Mutating a minibinder against a Flavobacteriaceae endonuclease

The target is an endonuclease from Flavobacteriaceae, or possibly one domain of it.

Target sequence: MKTSYTYIISNKYRTTFYTGVTSNLSKRITEHQNGIGSEFTKKYNLKDLVYYEEFTDINQAIAREKQIKNWKKKWKLNLIKEKNPFLTTLQIM

Starting binder sequence: MSELERLIEEIIREEPDFPLPVAFGTAGAVYARAKGLDPEEVVAEVAAVLREYEATGRAEPFSEDELFEMLMTLLDDEDDVREVLARL

This is the structural model for those sequences.
Amino acid sequence: MKTSYTYIISNKYRTTFYTGVTSNLSKRITEHQNGIGSEFTKKYNLKDLVYYEEFTDINQAIAREKQIKNWKKKWKLNLIKEKNPFLTTLQIM
Amino acid sequence: MSELERLIEEIIREEPDFPLPVAFGTAGAVYARAKGLDPEEVVAEVAAVLREYEATGRAEPFSEDELFEMLMTLLDDEDDVREVLARL
């Protein structure tokens, strides 16, 4: 079974958000936490997972990522808060 | 020292690797949230603190790219940033 994820990470102030796609969420979040990632995620020190969605088709995850990244912060926050109302760092098991 | 300036200094200390524009924009966003204001409503106050930093030598004058970065950090909307920059 191939699983793909659309995810959102943030800084400790919860003021900046990055949306990404991966087939290995645990590895990707560990990379972010170690300062490995895009110039954007490194510049803003984005390490905390706050939201993710699971898909069986990577093209759906990519389409979802493109949709969310164009949203205003307020709309991104509304989406996140539906499942993570306190914007806590989510743990991946 | 104003509440916003204290927050800017706190973020600079906590995040020494932040570019200064990112520190100003982040502080503005935290400040707006704490006041229950939209980020657009605090732009003038953030800009005033920046001008004081420039005038006292605590920061070099921001380039256009640095101002864009600060405002993108604060507003998170390129159209809003471009509109604000047109008025500055």

Every structure here, like every gain, loss or lack of change in binding, is a computed estimate and not a measurement.

1. Problem: Met72, in the binder's fourth helix, makes no lasting contact with the target. What does p.Met72Phe do? Solution: It is predicted to strengthen binding, and this mutant becomes the working design. Phe72 only grazes target Phe40 and Tyr44. A rigid ring may suit the edge of this aromatic patch better than a flexible chain, though such light contact explains little.

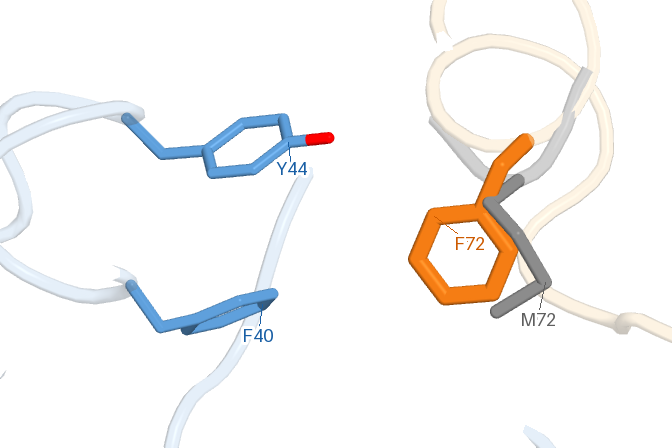
p.Met72Phe beside target Phe40 and Tyr44, with the old side chain gray, the new one orange and target residues blue. Only one of the repeated predictions is pictured each time, with dashes for its possible hydrogen bonds; the text follows the consensus of the predictions, so the two can differ.

2. Problem: Binder Phe18 lies in a loop, against target Tyr44 and Asn45. What follows when p.Phe18Tyr adds a hydroxyl? Solution: The mutation is predicted to strengthen binding and joins the working design. Tyr18 still rests on target Tyr44, and now hydrogen bonds to its backbone and to target Asn11. The gain probably comes from satisfying polar partners while preserving aromatic packing.

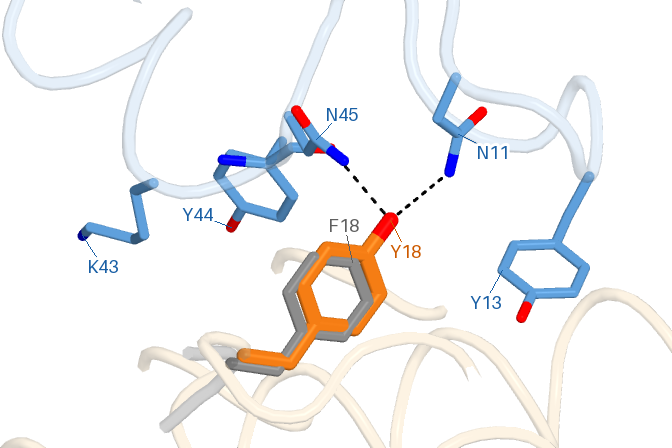
p.Phe18Tyr among target Asn11, Tyr13, Tyr44 and Asn45.

3. Problem: Thr26, in the binder's second helix, packs against target Tyr13. How does p.Thr26Asp fare? Solution: It is predicted to weaken binding greatly and is dropped. No reliable bound arrangement emerges, so the new contacts are unknown. A plausible cause is the cost of stripping water from a carboxylate beside an aromatic ring.

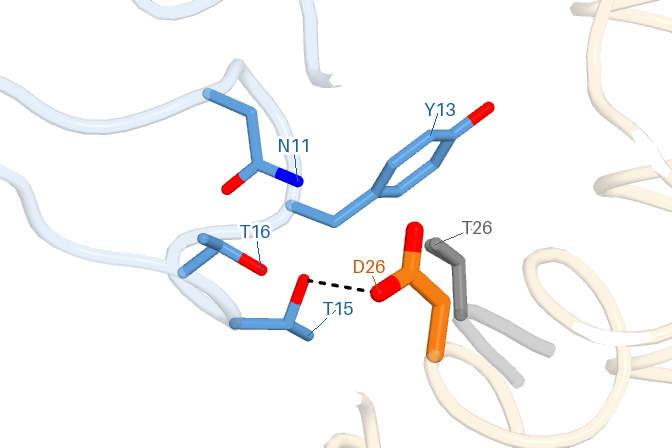
p.Thr26Asp with target Asn11, Tyr13, Thr15 and Thr16.

4. Problem: Binder Val22, also in helix 2, touches target Lys43 and Tyr44. What is the effect of p.Val22Met? Solution: Predicted binding weakens sharply, so valine stays. Met22 contacts target Tyr44 but not Lys43. Binder Phe72 packs more firmly, yet binder Tyr18 loses its hydrogen bonds and binder Glu15 switches its bond from target Asn45 to Tyr13. The longer side chain may displace the neighbouring loop.

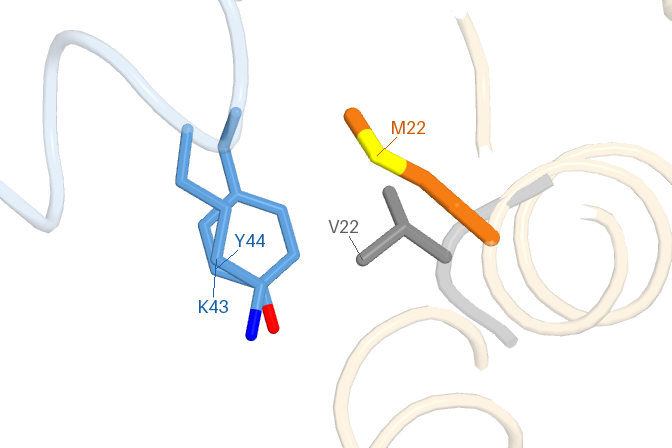
p.Val22Met next to target Lys43 and Tyr44.

5. Problem: Ile11, in the binder's first helix, leans on target Tyr13. What happens when p.Ile11Val shortens it? Solution: Predicted binding is essentially unchanged, and the working design keeps isoleucine. Valine reaches the same ring, which suggests that the missing carbon contributes little.

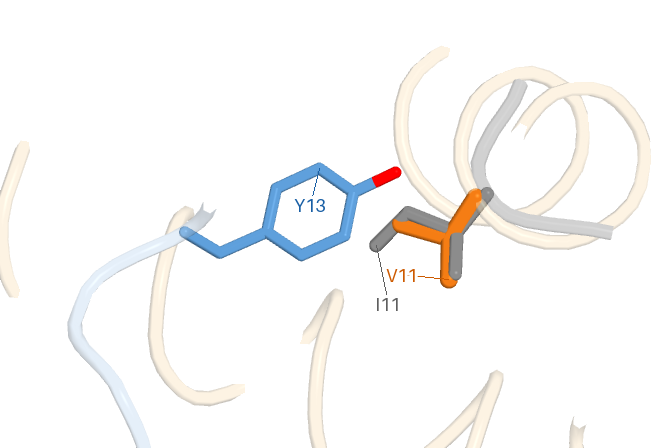
p.Ile11Val beside target Tyr13.

6. Problem: Binder Ala29, in helix 2, sits against target Thr15. How does p.Ala29Leu compare with the working design? Solution: It is predicted to weaken binding and is set aside. Leucine still meets target Thr15, as binder Thr26 now does too, but hydrogen bonds disappear from binder Arg33 to the target Tyr13 backbone and from binder Thr73 to target Tyr44. The bulk seems to shift how the binder is seated.

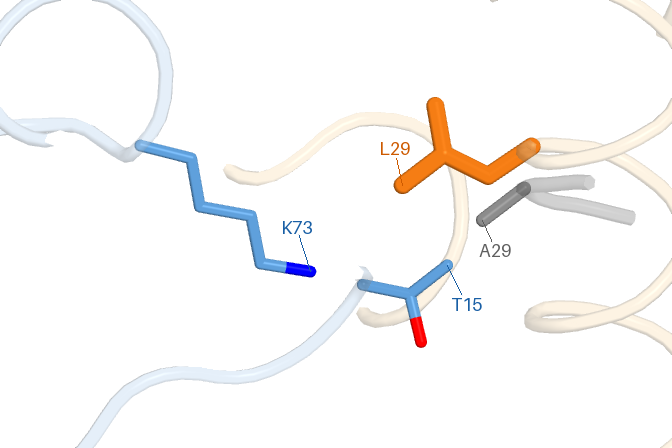
p.Ala29Leu with target Thr15 and Lys73.

7. Problem: At the same contact with target Thr15, what does the binder mutation p.Ala29Lys bring? Solution: This too is predicted to weaken binding, so alanine remains. Lys29 touches target Thr15 and hydrogen bonds to its backbone, but brings a positive charge near target Lys73, which now pairs with binder Asp76. Repulsion may contribute, although the leucine result suggests that size is a shared difficulty.

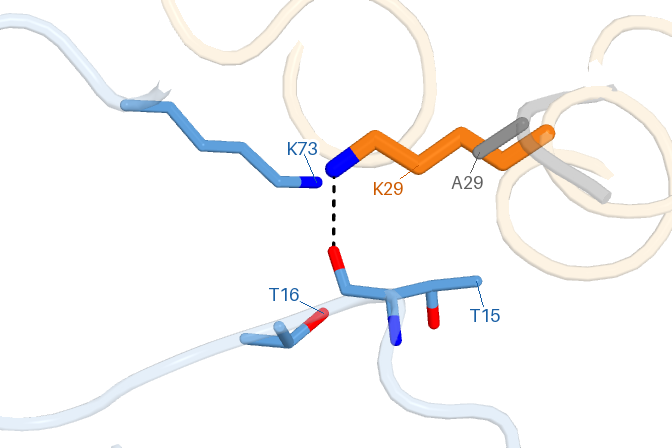
p.Ala29Lys near target Thr15, Thr16 and Lys73.

8. Problem: Binder Ile11 touches target Tyr13, while binder Thr73, in helix 4, packs against and hydrogen bonds to target Tyr44. What comes of p.Ile11Val + p.Thr73Ile? Solution: The pair is predicted to leave binding about level and is not adopted. Val11 keeps its contact. Ile73 lies against target Tyr44 and makes a backbone hydrogen bond with target Lys73. Binder Glu69 now hydrogen bonds to target Tyr44, perhaps compensating for the lost threonine hydroxyl.

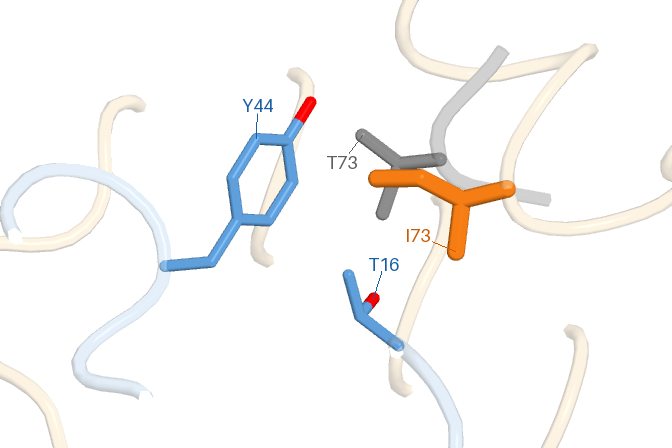
p.Thr73Ile beside target Thr16 and Tyr44.

9. Problem: Binder Gly28, in helix 2, has no persistent target contact, and binder Thr73 still engages target Tyr44. What about p.Gly28Ala + p.Thr73Ile? Solution: Together they are predicted to strengthen binding, and both enter the working design. Ile73 and Glu69 behave as in the previous mutant, and binder Thr26 again reaches target Thr15 while binder Val22 leaves target Lys43. Ala28 stays out of the interface, so contacts do not explain the different outcome. Alanine may steady the helix, but neither mutation is tested alone.

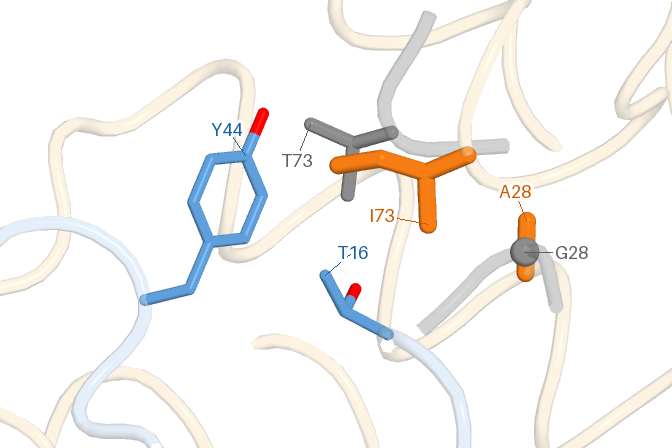
p.Gly28Ala + p.Thr73Ile with target Thr16 and Tyr44.

10. Problem: Binder Asp76, in the loop after helix 4, rests on target Lys73 and hydrogen bonds to its backbone. How does p.Asp76Met change matters? Solution: It is predicted to weaken binding severely and is discarded. Methionine retains the packing, and binder Asp77 gains contact with target Lys72, but the hydrogen bond is gone. Nonpolar contact apparently cannot replace that polar anchor.

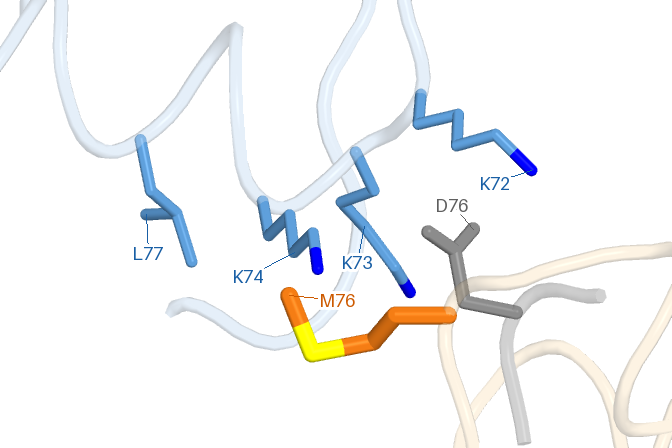
p.Asp76Met among target Lys72, Lys73, Lys74 and Leu77.

11. Problem: With binder Asp76 still holding the target Lys73 backbone, what does p.Asp76Glu do? Solution: Predicted binding again weakens greatly, and aspartate stays. Glu76 packs against target Lys73 and forms a salt bridge with it, but the backbone hydrogen bonds linking that lysine to binder positions 76 and 73 are lost. Aspartate's short reach seems to matter beyond its charge.

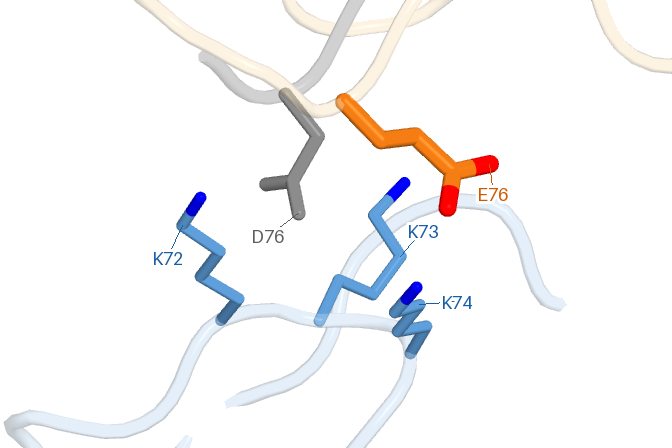
p.Asp76Glu beside target Lys72, Lys73 and Lys74.

12. Problem: Binder Val30, in helix 2, presses on target Tyr13. What results from p.Val30Gln? Solution: The mutation is predicted to weaken binding substantially and is not kept. Gln30 merely brushes target Tyr13 and Thr15, and binder Tyr18 also loses its contact with Tyr13. A flexible, polar side chain probably cradles the ring less well than compact, hydrophobic valine.

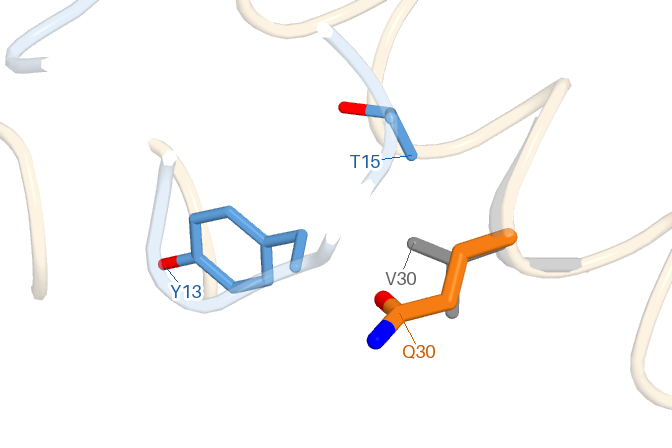
p.Val30Gln with target Tyr13 and Thr15.

13. Problem: Binder Glu69, in helix 4, forms a salt bridge with target Lys43 and a hydrogen bond with target Tyr44. How does p.Glu69Gln fare? Solution: It is predicted to weaken binding markedly, so glutamate remains. Gln69 touches both residues and bonds to the Lys43 backbone, but makes neither original interaction. Binder Glu14, Glu15 and Tyr18 also lose polar links to target Lys12, Asn45 and Asn11, despite some new contacts elsewhere. The charge may help position the whole binder.

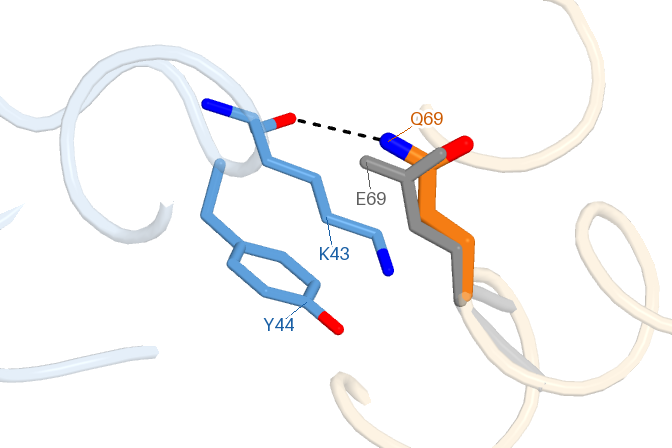
p.Glu69Gln near target Lys43 and Tyr44, with the old binder overlaid on the new pose.

14. Problem: Binder Val22 now packs only against target Tyr44. What happens when p.Val22Phe puts a ring there? Solution: Binding is predicted to weaken greatly, and the working design stands. Phe22 reaches target Lys43 as well as Tyr44, but binder Glu14, Glu15 and Tyr18 lose the same links as in the previous mutant. As with methionine, extra bulk appears to disturb the adjacent loop.

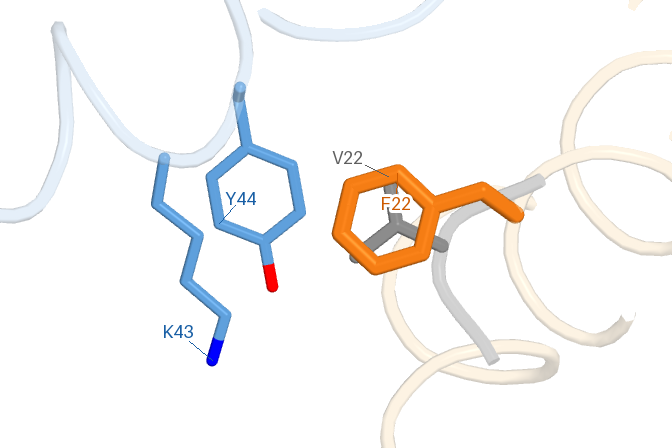
p.Val22Phe against target Lys43 and Tyr44.

15. Problem: Binder Thr26 contacts target Tyr13 and Thr15, and binder Glu69 holds target Lys43 and Tyr44. What is the effect of p.Thr26His + p.Glu69Asp? Solution: The pair is predicted to weaken binding drastically and is dropped. The modelled complex is too uncertain to show contacts. Histidine may crowd its site, or aspartate may fall short of its partners, but the effects cannot be separated.

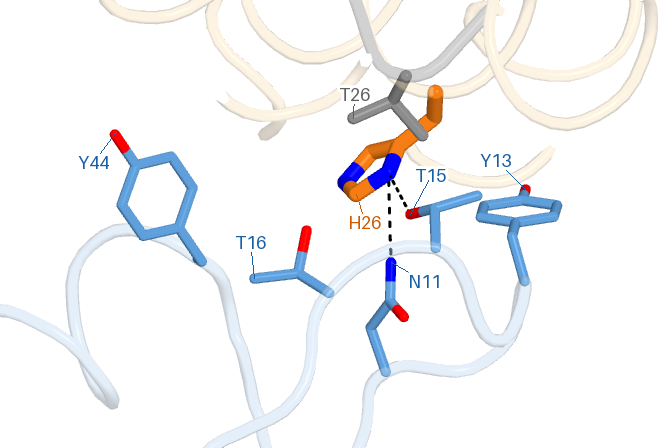
p.Thr26His among target Asn11, Tyr13, Thr15, Thr16 and Tyr44.

16. Problem: Binder Ile73 lies on target Tyr44 and shares a backbone hydrogen bond with target Lys73. What does p.Ile73Glu do? Solution: It is predicted to weaken binding sharply, so isoleucine stays. Glu73 keeps the backbone bond and adds a hydrogen bond to target Thr16, but leaves Tyr44, while binder Tyr18 and Ala29 lose packing against target Tyr13 and Thr15. The new bond probably cannot repay the lost packing and the cost of burying a charge.

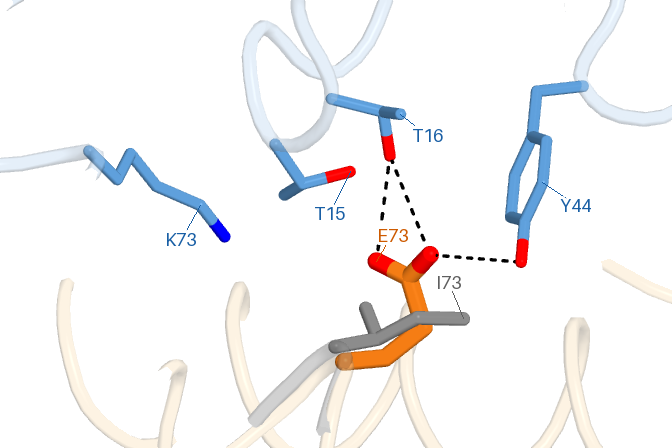
p.Ile73Glu with target Thr15, Thr16, Tyr44 and Lys73.

17. Problem: Binder Ile11 touches target Tyr13, whereas binder Gly25, in helix 2, has no regular target partner. What follows from p.Ile11Leu + p.Gly25Ala? Solution: Predicted binding weakens greatly, and neither is kept. Leu11 still meets target Tyr13, and Ala25 gains no partner. However, binder Glu14, Tyr18 and Arg33 lose their respective links to target Lys12, Tyr13 and Arg14. Altered branching or the added methyl could distort this region, and either mutation might be responsible.

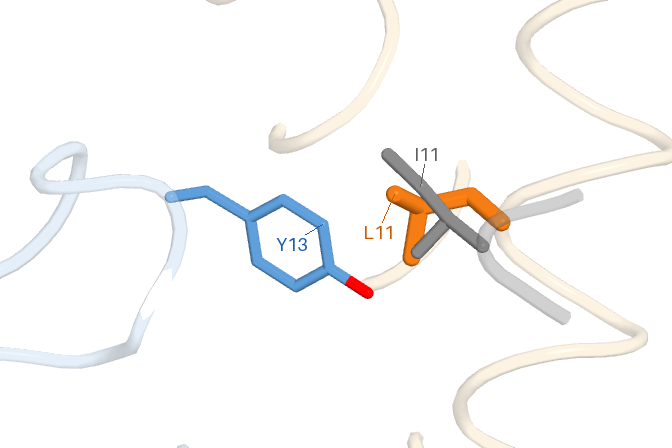
p.Ile11Leu next to target Tyr13.

18. Problem: Binder Ile11 and Tyr18 both touch target Tyr13, and Tyr18 also engages target Asn11 and Tyr44. How does p.Ile11Ala + p.Tyr18Phe fare? Solution: It is predicted to weaken binding severely and is rejected, with no dependable placement on the target. Phenylalanine removes the hydroxyl favored in mutant 2, and alanine probably leaves target Tyr13 less covered, though each mutation's share is unknown.

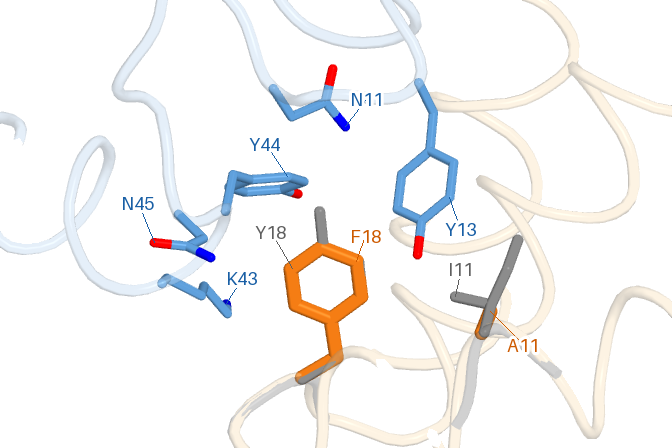
p.Ile11Ala + p.Tyr18Phe overlaid on the earlier design's pose, with target Asn11, Tyr13, Tyr44 and Asn45.

19. Problem: Binder Ile73 remains against target Tyr44, with its backbone bond to target Lys73. What does p.Ile73Arg bring? Solution: It is predicted to weaken binding greatly and is not adopted. No trustworthy bound structure is available to explain why. Taken with glutamate, the result suggests that long, charged side chains of either sign suit this site poorly.

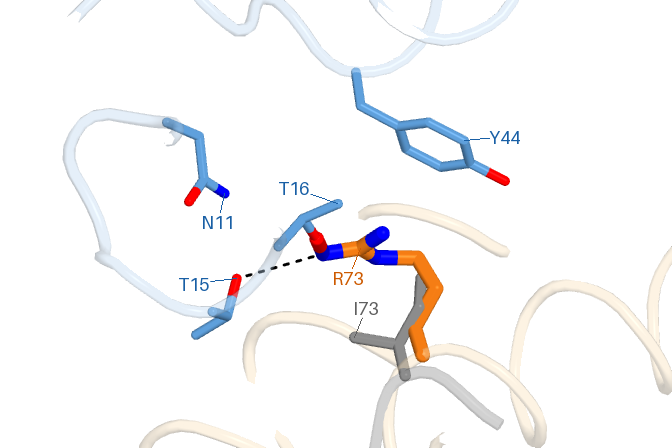
p.Ile73Arg near target Asn11, Thr15, Thr16 and Tyr44.

The best design is mutant 9, which carries p.Phe18Tyr + p.Gly28Ala + p.Met72Phe + p.Thr73Ile. These mutations are predicted to strengthen binding greatly over the start, and the interface is modelled with confidence.

Final binder sequence: MSELERLIEEIIREEPDYPLPVAFGTAAAVYARAKGLDPEEVVAEVAAVLREYEATGRAEPFSEDELFEMLFILLDDEDDVREVLARL

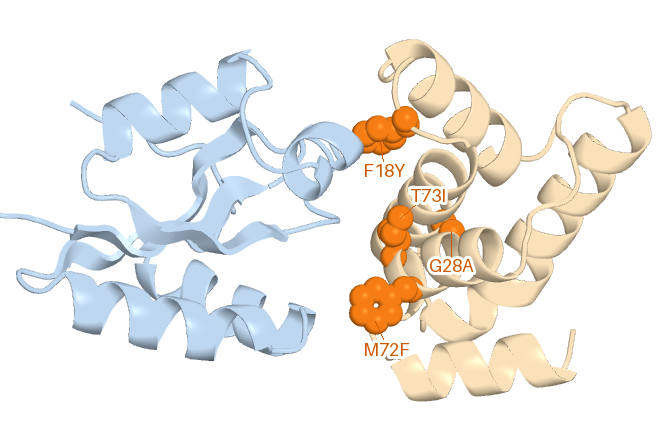
The whole final complex, with the target pale blue, the binder pale orange and side chains that differ from the start as orange spheres.

The predictions favor a binder that fits closely around target Tyr13 and Tyr44. Binder Ile11 (or valine), Thr26 and Val30 supply compact, branched side chains for the first ring, and Val22 and Ile73 do so for the second. Binder Tyr18 spans both and adds hydrogen bonds. Phenylalanine is favored at binder position 72, a small residue at 29, and alanine at 28 in combination with Ile73.

Around this core, the predictions favor precisely placed acids: binder Glu69 for target Lys43 and Tyr44, and binder Asp76 for the target Lys73 backbone. Binder Glu14, Glu15, Arg33 and Asp77 add polar contacts, though no mutant tests them. The computed results argue against extra bulk at binder positions 22 and 29, aspartate at 26, glutamine at 30, long charged residues at 73, neutralizing Glu69 and lengthening Asp76. A new local contact often fails to make up for disturbed packing and hydrogen bonds nearby.